# Mutations in an antibody Fv directed at bacterial deoxyribose-phosphate aldolase

Target, bacterial deoxyribose-phosphate aldolase: MKGPKKAIELTWEEQARYIDQSVLKPEFSDEEIIKYIQEGVDFKCKTVCINPSSLDIAVKMTEGTETGICVVCDFPFGKSSTVSKVAQGELICKSGKVDELDVVSNYGWIRSKKWL

Starting Fv, numbered sequentially along each chain: VH: QVQLTESGPGLVAPSQSLSITCTVSGFSLTRFSVHWVRQPPGKGLEWLVVIDKNDNKNYNSALKSRLSISKDNSKSQVFLKMNSLQTDDTAMYYCARATLMDYWGQGTTLTVSS VL: DIELTQSPATLSVTPGDSVSLSCRASQSVDGYLHWYQQKSHESPRLLIKYAILRASGIPSRFSGSGSGTDFTLSINSVETEDFGMYFCQQGLNNIWTFGGGTKLEIK

This is the structural model for those sequences.
Amino acid sequence: MKGPKKAIELTWEEQARYIDQSVLKPEFSDEEIIKYIQEGVDFKCKTVCINPSSLDIAVKMTEGTETGICVVCDFPFGKSSTVSKVAQGELICKSGKVDELDVVSNYGWIRSKKWL
Amino acid sequence: QVQLTESGPGLVAPSQSLSITCTVSGFSLTRFSVHWVRQPPGKGLEWLVVIDKNDNKNYNSALKSRLSISKDNSKSQVFLKMNSLQTDDTAMYYCARATLMDYWGQGTTLTVSS
Amino acid sequence: DIELTQSPATLSVTPGDSVSLSCRASQSVDGYLHWYQQKSHESPRLLIKYAILRASGIPSRFSGSGSGTDFTLSINSVETEDFGMYFCQQGLNNIWTFGGGTKLEIK
């Protein structure tokens, strides 16, 4: 794939290939999750980005398409212990069906390291 | 452009085995699962088996002991075998693409008769 | 295995009527419920996926609703081409089952 063009030079389809479709709001119903995954597929987004509990339906809905699956880990707060983050990440990736894993960082630990 | 075509023997005697082939075009077996589904005359649809893109298989539990499925990705073919045929195995046999069965073949009729 | 019970078995209507077809699952299938149409001497055709989404090319007079165990296919203003069999199908846990079907026929 060529390097990025400026946004003005891209078609909407070319722009979608740089975009993840986020399906992450905790209040989304099953119907909303299905709707937004389908929207990401229809627009040929790079990925649909989902919580681990949506992995099964995302795998089914993206079958044969150009759109991949991004799963978040420890979203949104990033405050789980390291052992818990690793366990969650390992379980997510065990399926072998995930294209991207997005692990949320602990902002408090990052800020603390600035003083070291 | 997506097409599935079933081919089989048409008529088979009881206790014999069925072999039918699904030939696909317009898509790759490395990207899509394929199902087999049958329909006895005048009756409903019965799911038989699926093979996914990675060769994983799931079977209708009532028929599992008699069914096998395989594929040849390079020939774009999926193969169904069913052993110990009985007259109530008489049906139209379809192959269908994807988890959702979004495209179906025309079907091939199997008659099991003495 | 999950059983799907479709009702009524037969529905007789005049073109232009609006109808609802019912599918009930023996246990929750979440949103993994799909609807197929089969006209005489034809292969099944996917109509509704995941309870609520129309498949590609399906007219807007078809709609789906429901979740869990109770699902409905609605046809607003039935056309002559809509007569035939309708099947629900579930694919939860990568095992598939079909309902017994509802025949939509001309009154």

All structures and binding effects described here were predicted by computation, not measured.

## Light Y32F + Y50F

Two tyrosines lost their hydroxyls. In the starting design, the first reference, light Tyr32 lay against target Asp56, Ile57 and Lys60, hydrogen bonding to Asp56 and the Ile57 backbone. Light Tyr50 covered target Ile34, Ile57 and Met61. The variant ranked lower. Both rings kept their packing, but the hydrogen bonds from light position 32 disappeared, suggesting that this hydroxyl mattered.

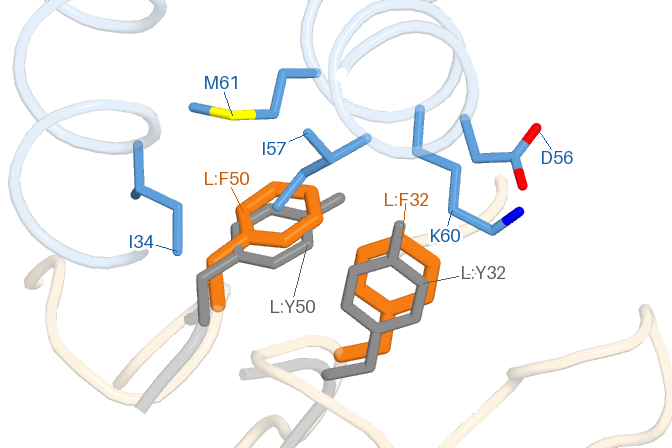
Light Y32F + Y50F, with old side chains in gray, new ones in orange, and target Ile34, Asp56, Ile57, Lys60 and Met61 in blue. Here and below, any dashes link polar atoms that lie close in one sampled model; the discussion ignores those that don't recur across predictions.

## Heavy A98M + light Y32W

Larger residues replaced heavy Ala98, which grazed target Glu63, and light Tyr32, the partner of target Asp56, Ile57 and Lys60. Predicted binding was greatly reduced. The complex could not be modelled reliably, so crowding was only a possible explanation.

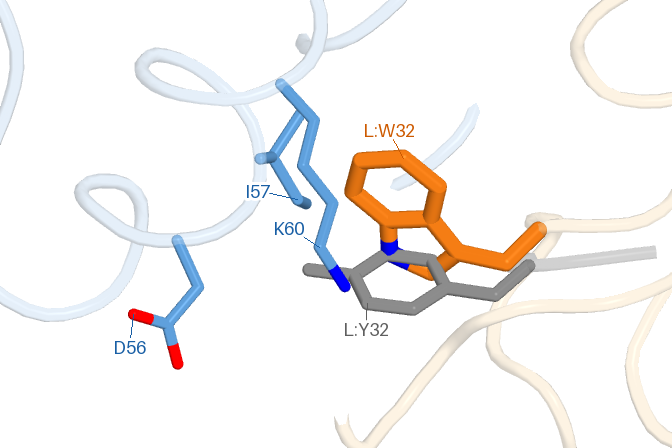
Light Y32W beside target Asp56, Ile57 and Lys60.

## Heavy F32D + light Y32V + light L53G

Three side chains shrank: heavy Phe32 against target Glu63 and Gly64, light Tyr32 against target Asp56, Ile57 and Lys60, and light Leu53 against target Ile34 and Gln38. This variant ranked far worse than the reference. No dependable binding geometry emerged, plausibly because packing surface was removed from three loops at once.

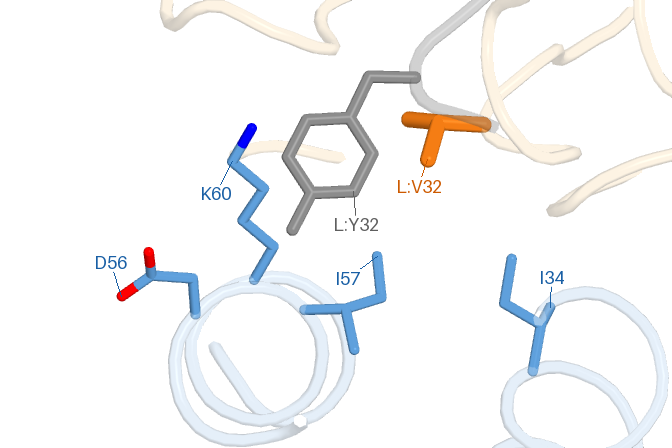
Light Y32V with target Ile34, Asp56, Ile57 and Lys60.

## Heavy R31Q + F32A + S33R

These mutations altered the stretch of CDR-H1 holding a target loop. Heavy Arg31 hydrogen bonded to the backbone of target Gly64 and Thr65, heavy Phe32 rested on the loop, and heavy Ser33 bonded to target Glu63 through both backbone and side chain. The result ranked far lower. Its placement was uncertain, but arginine may have been too large for the serine site despite its complementary charge.

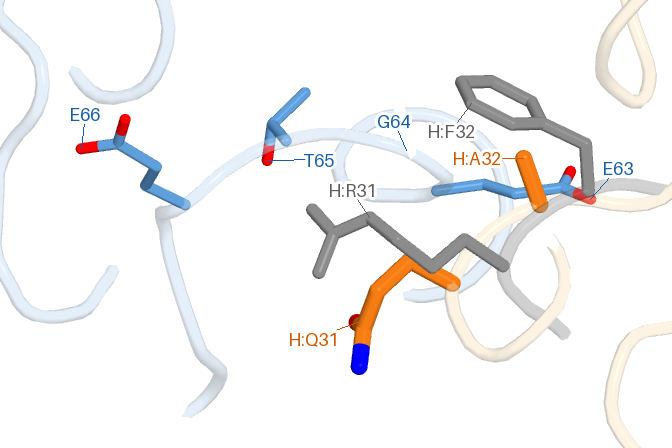
Heavy R31Q + F32A along target Glu63 to Glu66.

## Heavy R31W + light Y32N + light I52V

Heavy Arg31 had contacted target Gly64 and Thr65, light Tyr32 had bonded to target Asp56 and Ile57, and light Ile52 had touched target Glu31. Replacing all three sharply reduced predicted binding. New contacts could not be assigned. Asparagine, although polar, probably lacked the reach and flat surface of tyrosine.

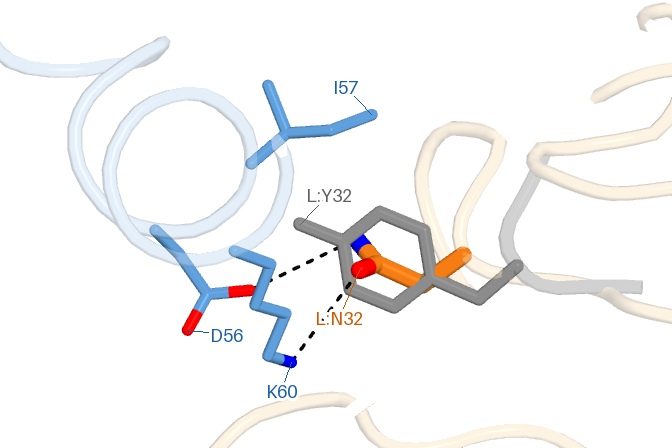
Light Y32N near target Asp56, Ile57 and Lys60.

## Heavy K53E + T99A

Glutamate replaced heavy Lys53, which had no stable target contact. Alanine replaced heavy Thr99, which leaned on target Lys60 and hydrogen bonded to target Glu63 through side chain and backbone. The pair ranked worse.

Heavy Ala99 lost only the side-chain bond, while heavy Glu53 sat near the like-charged target Glu63. Elsewhere, light Asp30 approached target Asp30, and heavy Asp52 gained a salt bridge to target Lys97. Repulsion between the acids may have outweighed that gain.

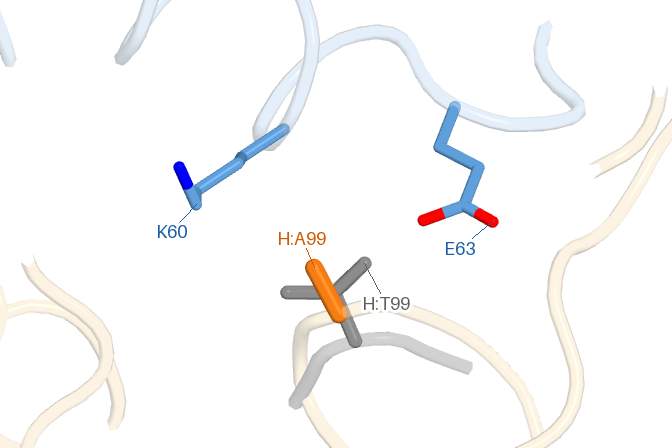
Heavy T99A with target Lys60 and Glu63.

## Heavy R31Y + light G91P

Tyrosine replaced heavy Arg31 at target Gly64 and Thr65, and proline replaced light Gly91, which only brushed target Lys60. The variant ranked far below the reference and gave no trustworthy structure. Proline restricts the backbone and may have distorted CDR-L3, although its effect was not isolated.

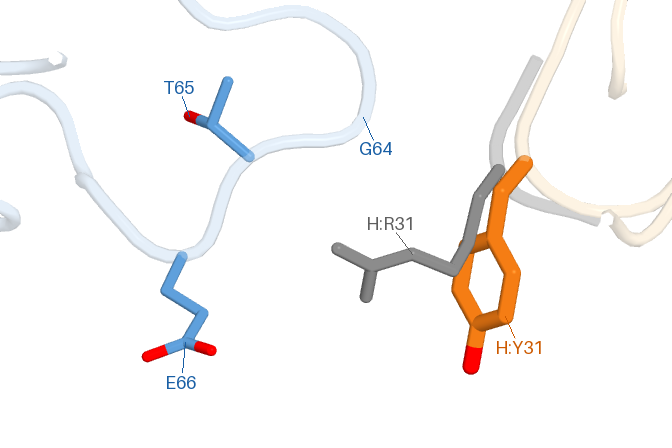
Heavy R31Y beside target Gly64, Thr65 and Glu66.

## Light Y50S + G91M

Light Tyr50, over target Ile34, Ile57 and Met61, became serine, and light Gly91, at the edge of target Lys60, became methionine. Predicted binding was reduced. The binding geometry was unresolved, but serine was probably too small and polar to cover this hydrophobic patch.

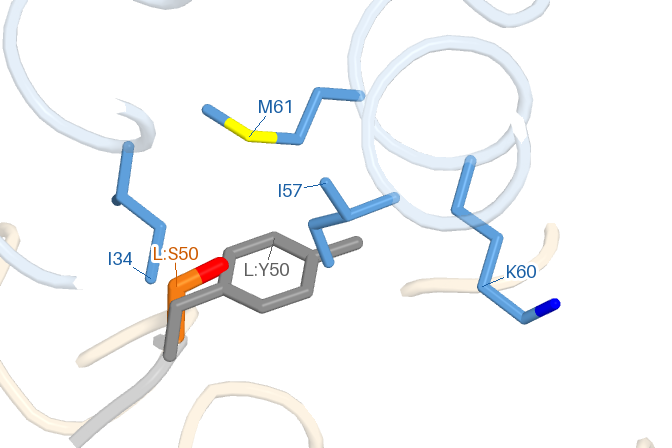
Light Y50S facing target Ile34, Ile57, Lys60 and Met61.

## Heavy F32Y + heavy T99K + light N94E

Before mutation, heavy Phe32 touched target Glu63 and Gly64, heavy Thr99 contacted target Lys60 and Glu63, and light Asn94 hydrogen bonded to target Lys60. The combination ranked lower.

Heavy Tyr32 preserved the packing, and light Glu94 formed a salt bridge with target Lys60. However, heavy Lys99 lost the contact with that lysine and the side-chain bond to target Glu63, and light Tyr32 lost its bond to target Asp56. A positive charge so near target Lys60 may have been unfavorable.

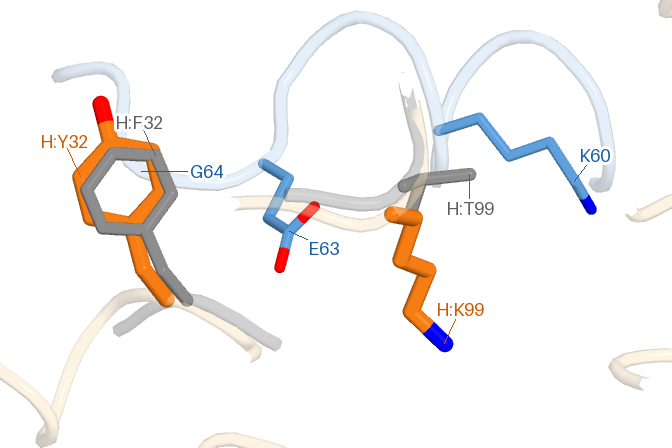
Heavy F32Y + T99K with target Lys60, Glu63 and Gly64.

## Heavy A98G + light Y50D

Glycine replaced heavy Ala98, in marginal contact with target Glu63, and aspartate replaced light Tyr50 on target Ile34, Ile57 and Met61. A large reduction in predicted binding followed. No reliable complex was obtained, but the cost of burying a carboxylate against nonpolar residues was a likely contributor.

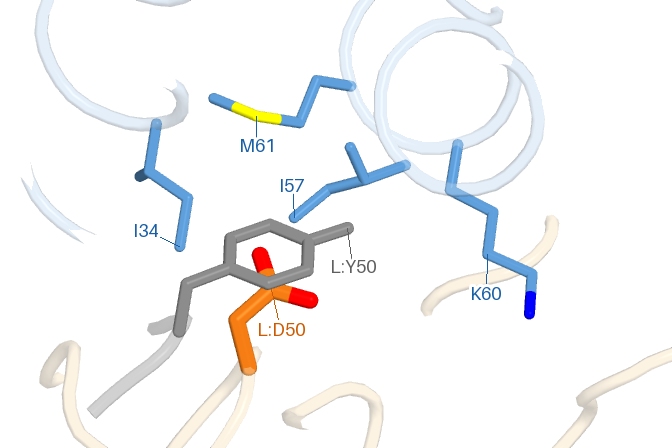
Light Y50D opposite target Ile34, Ile57, Lys60 and Met61.

## Light Y50K + G91N

Light Tyr50 on the same patch became lysine, while light Gly91, near target Lys60, became asparagine. This variant ranked much worse, and its contacts remained undefined. Positive charge appeared to suit the hydrophobic patch no better than negative charge, though losing the glycine may also have hurt.

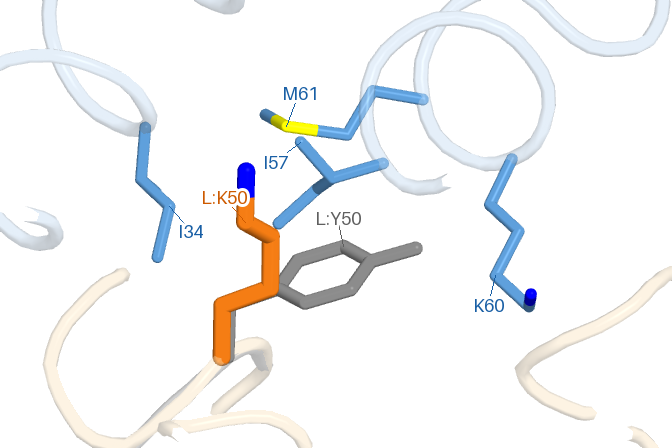
Light Y50K, overlaid on the reference pose, with target Ile34, Ile57, Lys60 and Met61.

## Heavy R31Y + light Y50W + light N94Q

The mutated residues were heavy Arg31 at target Gly64 and Thr65, light Tyr50 on the hydrophobic patch, and light Asn94 at target Lys60. Predicted binding was strongly reduced. Keeping an aromatic ring on the patch was not enough in this combination, and without a credible model the cause could not be located.

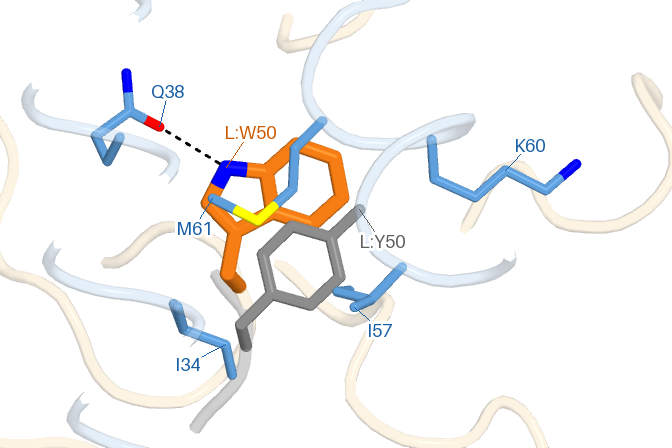
Light Y50W among target Ile34, Gln38, Ile57, Lys60 and Met61.

## Heavy F32S + heavy S33K + light K49A

Heavy Phe32 and Ser33 had both engaged target Glu63, and the framework residue light Lys49 had hydrogen bonded to target Gln38. With all three replaced, the design ranked far lower. It could not be positioned with confidence. As with arginine, a long side chain at heavy position 33 may have disrupted the close fit around target Glu63.

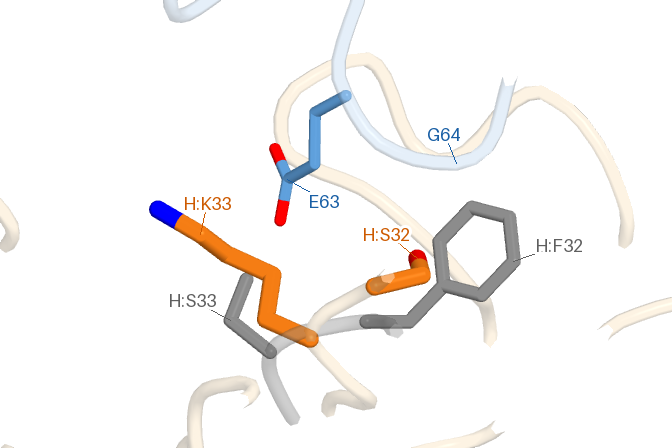
Heavy F32S + S33K beside target Glu63 and Gly64.

## Heavy R31K + A98S

Lysine replaced heavy Arg31, bonded to the backbone of target Gly64 and Thr65, and serine replaced heavy Ala98 at the fringe of target Glu63. Predicted binding was essentially unchanged, and the reference was retained.

Heavy Lys31 only skimmed target Glu63 and Gly64, and heavy Ser98 stayed peripheral. The arginine's hydrogen bonds therefore seemed dispensable. Earlier variants at that position may have suffered from lost charge, altered shape or their accompanying mutations.

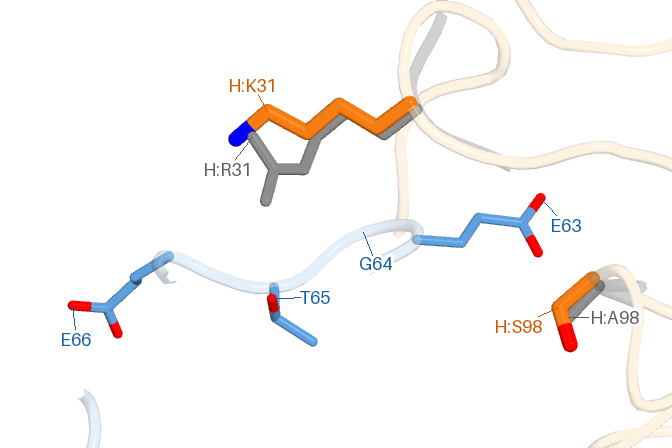
Heavy R31K + A98S along target Glu63 to Glu66.

## Heavy N54E + light G31M

Glutamate replaced heavy Asn54 in CDR-H2, and methionine replaced light Gly31 in CDR-L1. Neither original residue had a persistent target contact. The variant ranked higher and became the reference.

Heavy Glu54 formed a salt bridge with target Lys97, and light Met31 packed against target Glu31 and Ile34, while light Tyr32 lost its packing on target Asp56. Extending the interface probably helped, but the two mutations' contributions were not separated.

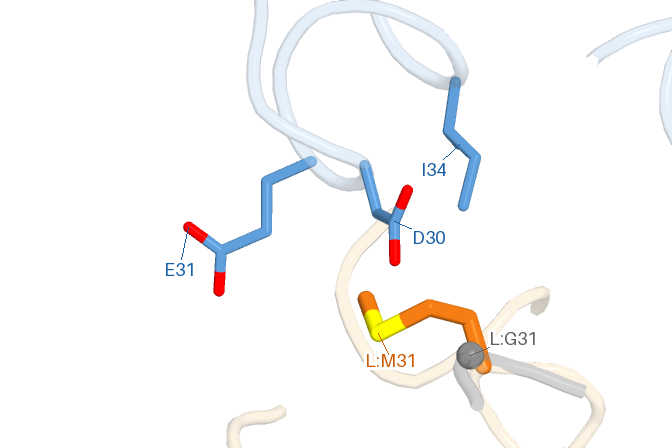
Light G31M with target Asp30, Glu31 and Ile34.

## Heavy E54N + T99D + L100S

Heavy Glu54, paired with target Lys97, reverted to asparagine. In CDR-H3, aspartate replaced heavy Thr99, hydrogen bonded to target Glu63, and serine replaced heavy Leu100, which had no consistent contact. Predicted binding improved, and this variant, still carrying light Met31, became the reference.

Heavy Asp99 packed against target Lys60 and formed a salt bridge with it, keeping the backbone bond to target Glu63. Light Asn94 regained its bond to target Lys60, whereas heavy Asn54 and Ser100 made no lasting contact. Better engagement of that lysine plausibly outweighed losing the target Lys97 bridge and the threonine's side-chain bond, although an indirect effect of the serine remained possible.

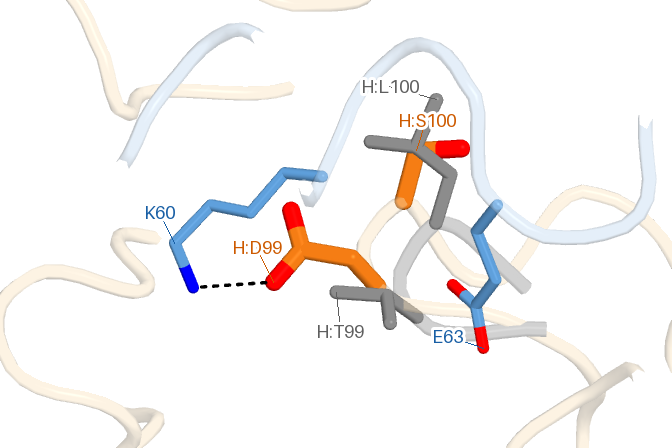
Heavy T99D + L100S near target Lys60 and Glu63.

## Heavy D99N + light D30R

Heavy Asp99, the salt-bridge partner of target Lys60, became asparagine, and light Asp30, without a regular target contact, became arginine. The variant ranked about level with the reference and was not carried forward.

Heavy Asn99 kept the packing and backbone bond but lost the salt bridge, while light Arg30 formed one with target Asp30. The two changes may have cancelled, or both may have been minor.

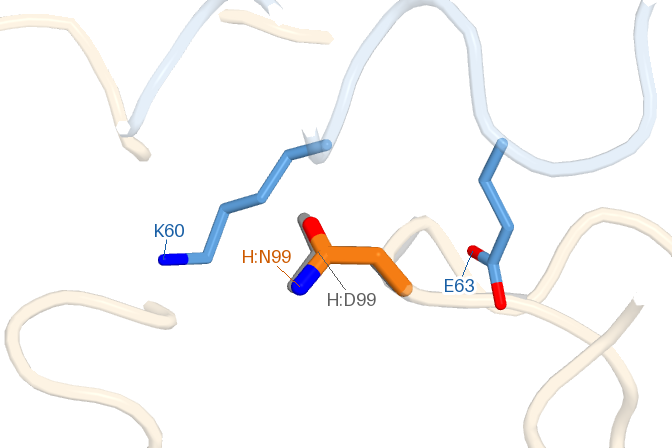
Heavy D99N with target Lys60 and Glu63.

## Final design and target preferences

The best design carried heavy T99D + heavy L100S + light G31M. It ranked far higher than the starting design, and its interface was predicted with moderate confidence.

Final sequence: VH: QVQLTESGPGLVAPSQSLSITCTVSGFSLTRFSVHWVRQPPGKGLEWLVVIDKNDNKNYNSALKSRLSISKDNSKSQVFLKMNSLQTDDTAMYYCARADSMDYWGQGTTLTVSS VL: DIELTQSPATLSVTPGDSVSLSCRASQSVDMYLHWYQQKSHESPRLLIKYAILRASGIPSRFSGSGSGTDFTLSINSVETEDFGMYFCQQGLNNIWTFGGGTKLEIK

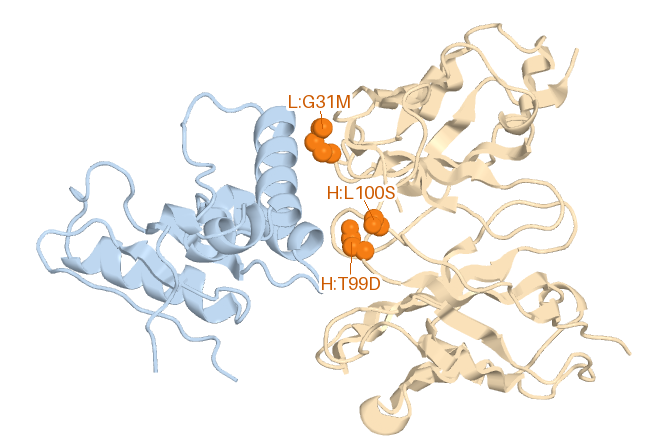
The final complex, with the target in pale blue, the binder in pale orange, and side chains that differ from the start as orange spheres.

On the target's helices, the predictions favored tyrosine at light position 50 over target Ile34, Ile57 and Met61, flanked by nonpolar light Met31, Ile52 and Leu53. They also favored tyrosine at light position 32, where ring packing was combined with hydrogen bonds to target Asp56 and the Ile57 backbone. Target Lys60 was best matched by short acidic or polar partners, heavy Asp99 and light Asn94, and target Gln38 remained paired with light Lys49.

At the target loop from Glu63 to Thr65, the favored designs had arginine or lysine at heavy position 31, an aromatic ring at 32 and a small hydrogen-bonding serine at 33. The predictions disfavored variants with small or charged residues at light position 50, replacements of light Tyr32 or Gly91, long basic residues at heavy positions 33 or 99, or an acid at heavy position 53. Because every variant combined mutations, these preferences for individual positions remained inferences.